Interviewer: The target is a type II toxin-antitoxin system MqsR family toxin from Methylobacter sp.

Target sequence: MPFFNLDKIREAASQQYIRYKGLKVPKDIRNLGYTLKEVSACIISLTSADFQKTIEYPDQTAHDVYIKNIIREEQTDKIYIKLRLLEDGEIQIVEIGSFHL

Starting nanobody, numbered sequentially along the chain: QVQLQESGGGLVQAGESLRLSCAASGGTSSIFAMGWFRQAPGKEREFVASIILSAGLKYAMDFVKGRFTISRDNSKNTLYLQMNSLKPEDTAVYYCAAAVYVSDLESPSGYGYWGQGTQVTVSS

Predicted starting complex, target first:
């Protein structure tokens, strides 16, 4: 069961309230050829069936891991996604910690 | 009001192909995602494949991977399902569906508009 509520994740992604963690995530996304709209759509498409596990780090932050198969030009991209939901006042933001094949 | 009309169903033998079409009309600018579902006799409506229109992003259930392809012709507001290597277990009524809000797009409840369905029958 995901640690973060998927409905809230989808809503934040639909408004493009998405943050990439560090320098590796945006580089990986660019190298895959995904735009912010495509990343947003991928996050919106997630269901509990895509959920793999929750990772808890030593600082007690939690991240949910998903694997989603995305179909492009008869090729399937099996994407590993690690994310969490951040709250900034009344606004919820999806922070992507991993987005790669 | 979005209206959906499926076509292209029929009776075929195992191993053959069919292409389903879904013509969308009405308030189509509000459509967020379109998808295909199927319902075999005595079973619940089952997700097949979907496309999120803003990014053209596609996904499908594992059981159809490599056999079914979802696509869309933007200029004609038409959704397609190319079904290759058909098996008797693919026999069902196939439904086109449209969602106008962000939702669980693998659930029938995530879609507010439905076509009347087209029958696909695959004989052994």
């Amino acid at each position: 069961m995901p640690f973060f509520n998927l409905d809230k994740i989808r809503e934040a992604a639909s408004q493009q309230y998405i943050r990439y963690k560090g320098l590796k995530v945006p580089k990986d996304i660019r190298n895959l050829g995904y735009t912010l709209k495509e990343v947003s759509a991928c996050i919106i498409s997630l269901t509990s069936a895509d959920f793999q596990k929750t990772i808890e780090y030593p600082d007690q932050t939690a991240h949910d891991v998903y694997i989603k198969n995305i179909i492009r030009e008869e090729q399937t991209d099996k994407i590993y996604i690690k994310l969490r939901l951040l709250e900034d006042g009344e606004i919820q933001i999806v922070e992507i910690g991993s987005f790669h094949l | 009001q979005v209206q959906l009309q499926e076509s292209g169903g029929g009776l075929v033998q195992a191993g053959e192909s069919l292409r389903l079409s879904c013509a969308a009309s009405g308030g189509t600018s509000s459509i967020f995602a379109m998808g295909w579902f199927r319902q075999a006799p005595g079973k619940e409506r089952e997700f097949v494949a979907s496309i999120i229109l803003s990014a053209g992003l596609k996904y499908a259930m594992d059981f159809v991977k490599g056999r079914f392809t979802i696509s869309r012709d933007n200029s004609k507001n038409t959704l397609y399902l190319q079904m290759n290597s058909l098996k008797p277990e693919d026999t069902a009524v196939y439904y086109c569906a449209a969602a106008v809000y962000v939702s669980d797009l693998e659930s029938p409840s995530g879609y507010g508009y439905w076509g009347q369905g087209t029958q696909v029958t695959v004989s052994s």

Designer: All structures and effects on binding here are computed predictions, not measurements.

Interviewer: Does F32T/A55R impair binding to the target?

Designer: Yes, predicted binding is impaired, so the starting design remains the parent. The binder's Phe32, in CDR1, packs against the target's Ile44, and its Ala55, in CDR2, against Glu38. The variant has no reliable pose. Threonine may cover Ile44 poorly, or arginine may be too bulky despite its attractive charge, but the two effects can't be separated.

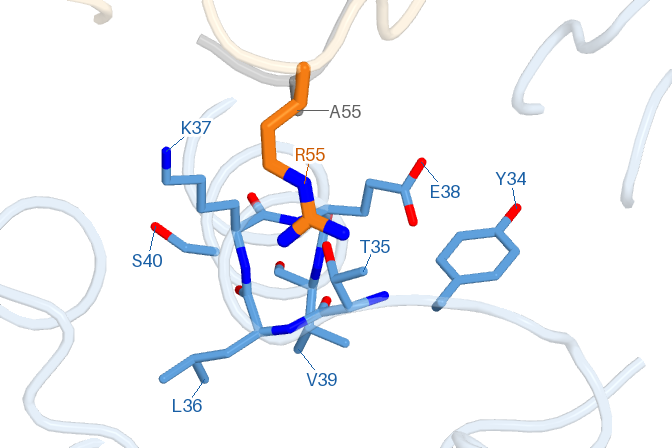
A55R overlaid on the parent's pose near Lys37 and Glu38, with the old side chain gray, the new one orange and target residues blue. Throughout, dashed lines are the polar contacts of just the one model drawn; a bond that most other predictions lack is treated as absent in the text.

Interviewer: Identify the impact of S103N on binding strength.

Designer: Predicted strength decreases, and the parent stays. Ser103, in CDR3, only grazes the target's Arg10 and Ile44, and with asparagine the complex can't be placed confidently. The loop may not accommodate a larger side chain there.

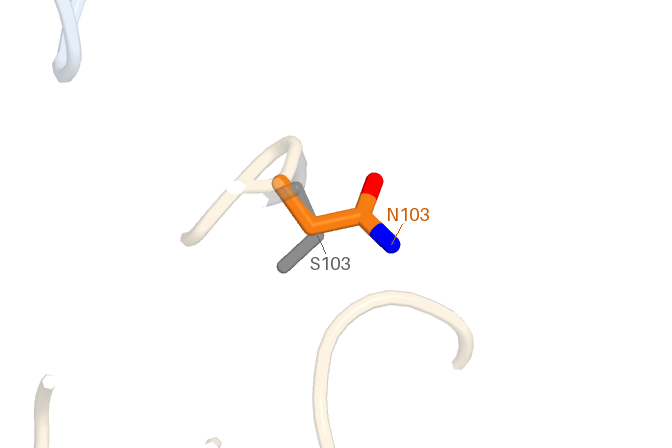
S103N overlaid on the parent's pose, with no target residue close enough to draw.

Interviewer: Would S103G strengthen the binder's grip?

Designer: Yes, it strengthens predicted binding, and this variant becomes the parent. Glycine brushes the target's Arg10 and Ile44 just as serine does, so those contacts don't explain the gain. Its backbone freedom may let CDR3 settle more comfortably.

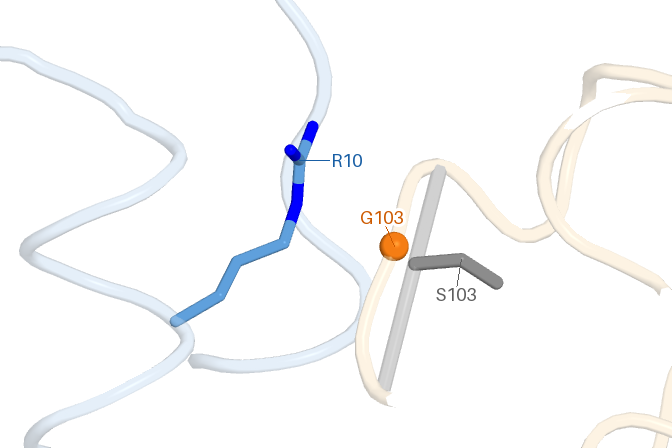
S103G beside the target's Arg10.

Interviewer: What's your best estimate for I52F/L57F: does it strengthen, weaken or preserve binding?

Designer: It weakens it greatly, by this estimate, and is dropped. In CDR2, Ile52 rests on the target's Ala41 and Ile44, while Leu57 lies against Glu38, Ala41, Cys42 and Ile70. No dependable pose emerges with the phenylalanines. They keep the hydrophobic character, but two rigid rings may crowd this part of the target's helix.

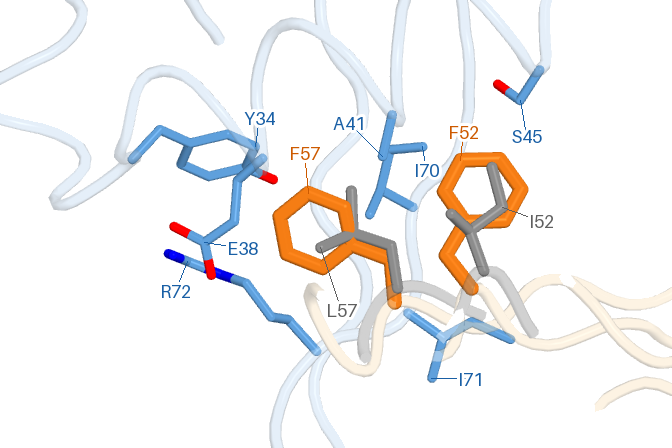
I52F/L57F overlaid on the parent's pose near the target's Glu38, Ala41, Ser45 and Ile70.

Interviewer: Does F32Y impair binding?

Designer: Yes, severely in the prediction, so Phe32 stays. Its ring packs on the target's Ile44, whereas the tyrosine variant finds no convincing placement. The only addition is a hydroxyl, which may lack room or a hydrogen-bond partner beside that nonpolar side chain.

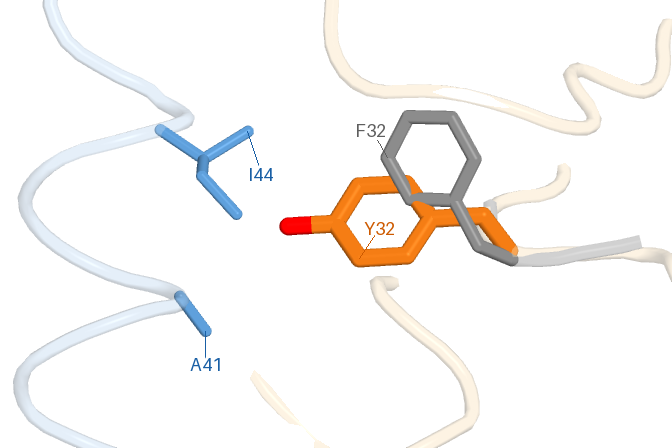
F32Y overlaid on the parent's pose beside the target's Ala41 and Ile44.

Interviewer: What is the impact of E106M on binding strength?

Designer: Computed strength falls sharply, and the parent is unchanged. Glu106, in CDR3, packs against the target's Thr47 and forms a salt bridge with Lys68, although it also sits near the like-charged Asp50. With methionine the pose is uncertain. A neutral side chain would remove both repulsion and attraction, so I infer that the salt bridge matters more.

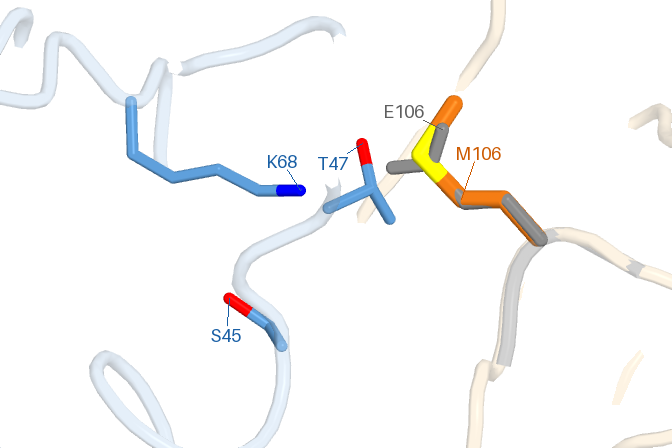
E106M overlaid on the parent's pose near the target's Ser45, Thr47 and Lys68.

Interviewer: Would Y59D strengthen the grip?

Designer: No, the modelled grip is much weaker, so it isn't kept. Tyr59, in CDR2, lies against the target's Ser45 and Lys68, and the aspartate variant has no trustworthy pose. Aspartate might seem a good partner for Lys68, but partly burying a charge here could cost more than it returns.

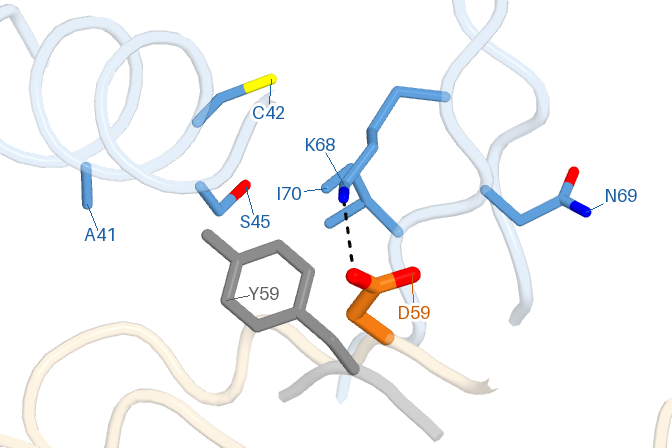
Y59D near the target's Ser45, Lys68 and Ile70.

Interviewer: By your estimate, does L57F alone strengthen, weaken or preserve binding?

Designer: It weakens it, by this estimate, and Leu57 stays. Phenylalanine keeps contact with the target's Glu38 and Ile70 but trades Ala41 and Cys42 for Tyr34 and Arg72. The binder's Ile52 also loses its packing on Ile44. The ring seems to fit less well and disturb its neighbour. The earlier double mutation fares worse still, suggesting that I52F adds harm of its own.

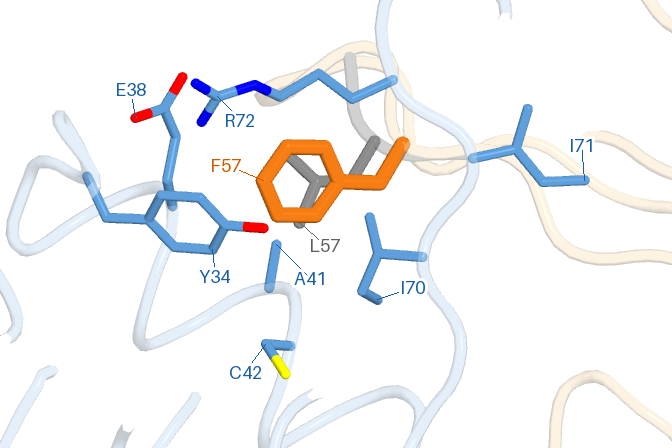
L57F among the target's Tyr34, Glu38, Ala41, Cys42, Ile70 and Arg72.

Interviewer: Does D104L impair binding?

Designer: Yes, predicted binding is badly impaired, and we keep the parent. Asp104, in CDR3, makes only glancing contact with the target's Arg10 and Thr47, yet leucine leaves the pose unresolved. Such light contacts hardly explain the loss. Aspartate may offer a longer-range attraction to Arg10 or help shape the loop.

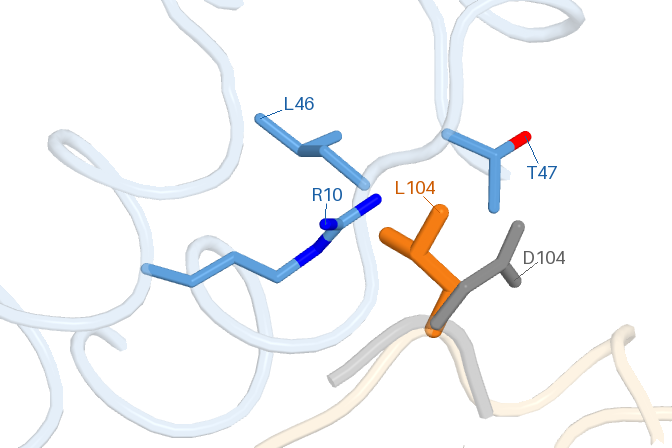
D104L overlaid on the parent's pose near the target's Arg10, Leu46 and Thr47.

Interviewer: Identify the impact of L57S.

Designer: Predicted binding strength drops steeply, so it is discarded. Leucine spans the target's Glu38, Ala41, Cys42 and Ile70, while serine yields no reliable complex. A small polar side chain probably leaves this largely nonpolar patch unfilled. Taken with the phenylalanine result, that suggests position 57 needs both hydrophobicity and a particular size.

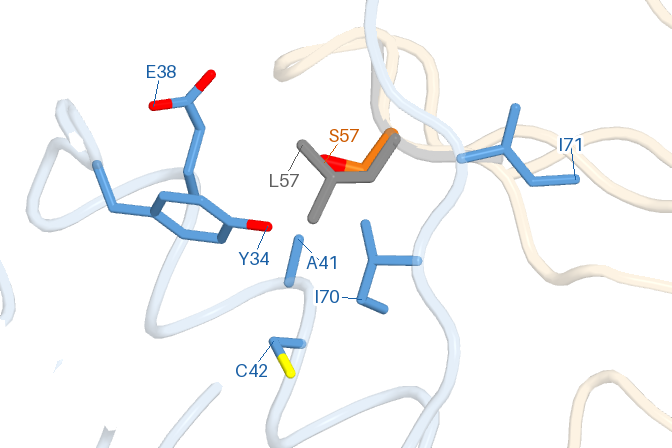
L57S overlaid on the parent's pose near the target's Glu38, Ala41, Cys42 and Ile70.

Interviewer: Would A55I/G103Y strengthen the grip?

Designer: No, the predicted grip weakens greatly, and the parent stands. Ala55 sits against the target's Glu38, and Gly103 skims Arg10 and Ile44. With both enlarged, no pose is convincing. Tyrosine would fit the pattern of bulk being unwelcome at 103, but isoleucine could equally be crowding Glu38.

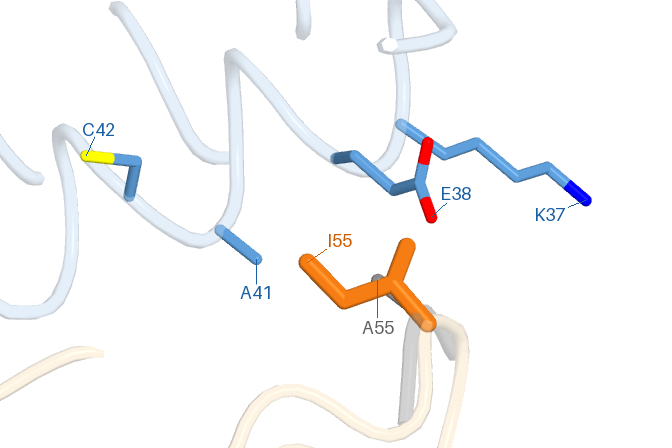
A55I overlaid on the parent's pose near the target's Lys37, Glu38 and Ala41.

Interviewer: Could you estimate whether G56N/L105I strengthens, weakens or preserves binding?

Designer: It strengthens it, by this estimate, giving a new parent that also carries S103G. In CDR2, Asn56 only brushes the target's Ile71, as glycine does. In CDR3, Leu105 grazes Ile44, whereas Ile105 packs against Ser45. Meanwhile the binder's Leu57 loses its packing on Cys42. Isoleucine's branching may suit the helix surface better, but neither mutation is tested alone, so the credit belongs to the pair.

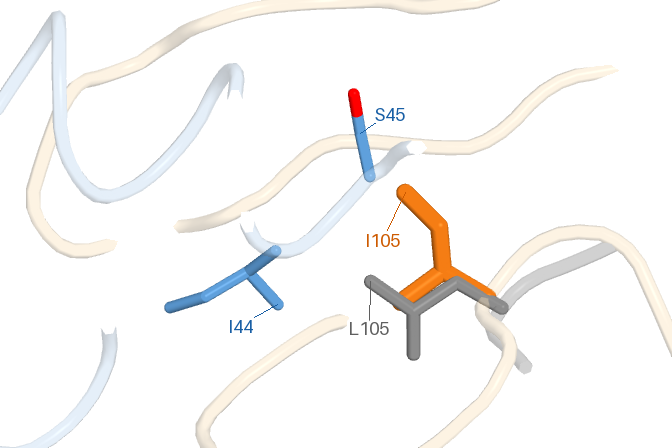
L105I beside the target's Ile44 and Ser45.

Interviewer: Does Y59L/V102S impair binding?

Designer: Yes, heavily in the prediction, so neither is carried forward. In this parent, Tyr59 hydrogen-bonds to the backbone of the target's Ala41 and packs on Ser45, Lys68 and Ile70. Leucine keeps only Ser45. In CDR3, Val102 packs on the target's Arg10 and Ser14, while serine just skims Arg10 and Glu11.

The binder's other contacts shift too: Ile52 exchanges Ile44 for Ser45, and Leu57 regains Cys42 but leaves Glu38 and Arg72. Packing thins at both mutated sites, and either could be responsible.

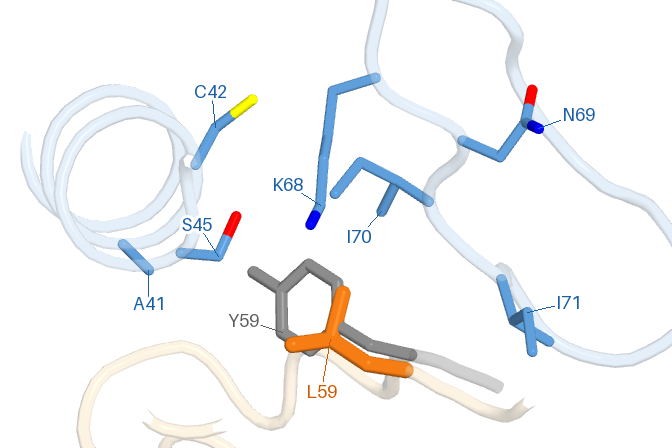
Y59L near the target's Ala41, Ser45, Lys68 and Ile70.

Interviewer: How does S54Q/A55N affect binding strength?

Designer: Computed strength decreases greatly, and the parent is retained. In CDR2, Ser54 lightly touches the target's Lys37, and Ala55 packs on Glu38. The two amides could in principle hydrogen-bond to those charged residues, but no credible pose appears. Every variant that enlarges Ala55 has fared worse, hinting at limited room, though each includes another mutation.

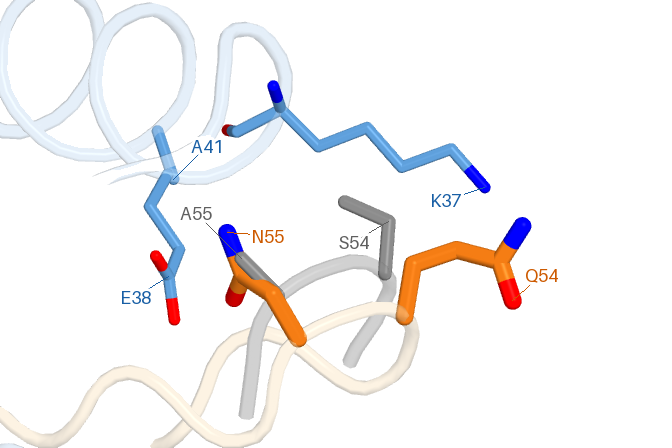
S54Q/A55N overlaid on the parent's pose near the target's Lys37, Glu38 and Ala41.

Interviewer: Would Y59V strengthen the grip?

Designer: Yes, it greatly strengthens predicted binding, and this becomes the parent. Valine gives up tyrosine's hydrogen bond to the target's Ala41 and only lightly touches Ser45, Lys68, Asn69 and Ile70. The binder's Ile52 adds packing on Ser45 while keeping Ile44, and Leu57 regains Cys42 as it leaves Glu38 and Arg72.

A compact, uncharged side chain may let CDR2 seat better, which would fit the poor results with charged aspartate and, less clearly, longer leucine. Still, similar shifts appear with Y59L/V102S, so the contacts don't fully explain the gain.

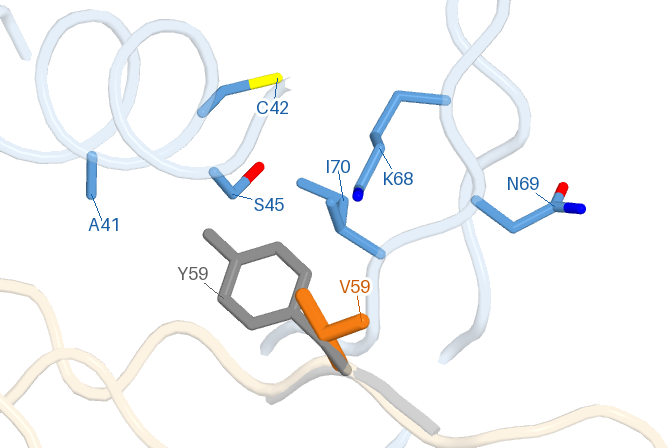
Y59V near the target's Ser45, Lys68, Asn69 and Ile70.

Interviewer: What's your estimate for L57P/K58R: stronger, weaker or preserved?

Designer: Much weaker, by this estimate, so the parent holds. Leu57 packs on the target's Ala41, Cys42 and Ile70. Lys58 packs on Ile71 and makes a backbone-to-backbone hydrogen bond with that strand residue. The variant can't be positioned with confidence. Proline could remove packing and distort the neighbouring backbone, although arginine's share in the loss is unknown.

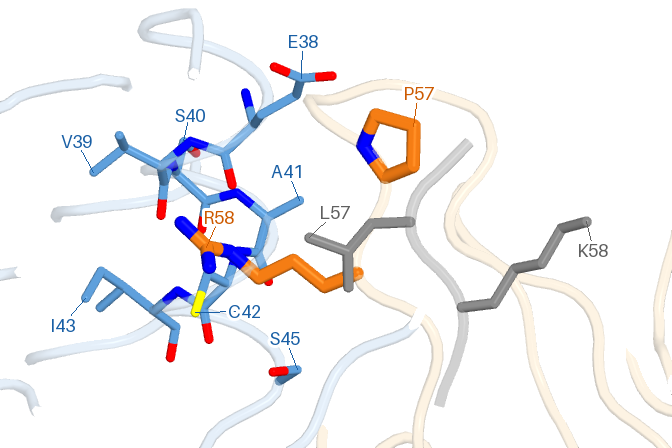
L57P/K58R overlaid on the parent's pose near the target's Glu38, Ala41 and Cys42.

Interviewer: Does I105V impair binding?

Designer: No, predicted binding is left about the same, and the parent keeps Ile105. Isoleucine packs against the target's Ser45, while valine, one carbon shorter, just reaches it. That extra packing seems to contribute little here.

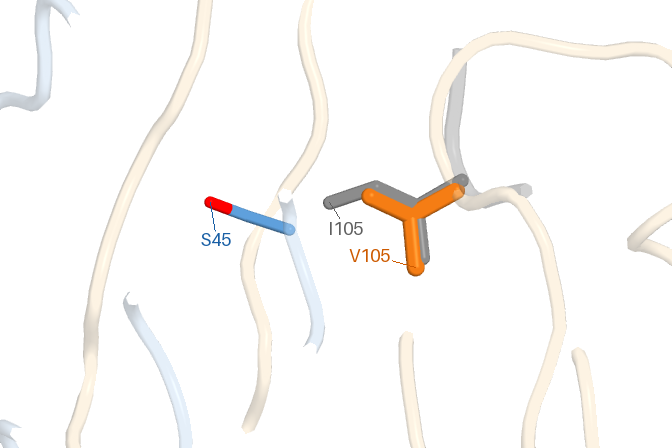
I105V beside the target's Ser45.

Interviewer: Which design is best overall?

Designer: The one carrying G56N/Y59V/S103G/L105I. It has a confidently modelled interface and is predicted to bind far better than the start.

Its sequence is: QVQLQESGGGLVQAGESLRLSCAASGGTSSIFAMGWFRQAPGKEREFVASIILSANLKVAMDFVKGRFTISRDNSKNTLYLQMNSLKPEDTAVYYCAAAVYVGDIESPSGYGYWGQGTQVTVSS

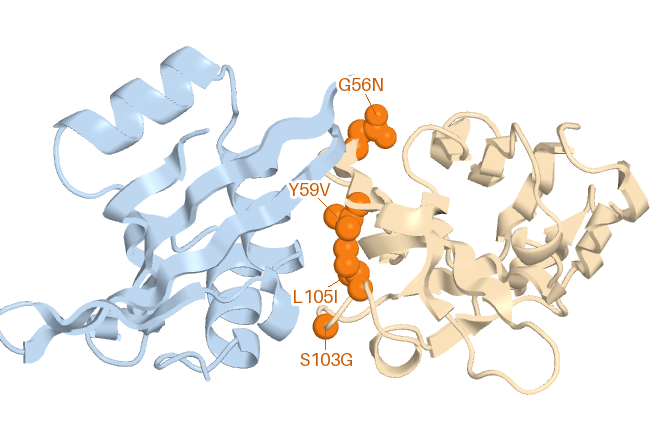
The final complex, with the target pale blue, the binder pale orange and side chains that differ from the start as orange spheres.

Interviewer: What does this target want from a binder?

Designer: The predictions favor closely fitted nonpolar side chains along the target's helix from Glu38 to Ser45. The binder's Phe32 covers Ile44, Ile52 meets Ala41, Ile44 and Ser45, and Ala55 sits on Glu38. Leu57 bridges Ala41 and Cys42 to the strand residue Ile70, and isoleucine or valine at 105 lies beside Ser45.

Around that core, they favor keeping the backbone hydrogen bond from the binder's Lys58 to Ile71, Val102 against Arg10 and Ser14, and Glu106 paired with Lys68. They also favor compact valine at binder position 59, glycine at 103 and aspartate at 104.

They disfavor a hydroxyl on Phe32, an aromatic or small polar residue at 57, aspartate at 59, and hydrophobic replacements for the acids at 104 and 106. Added bulk at 103 also looks unfavorable, as it does at 52 and 55, though the evidence for those two comes only from paired mutations.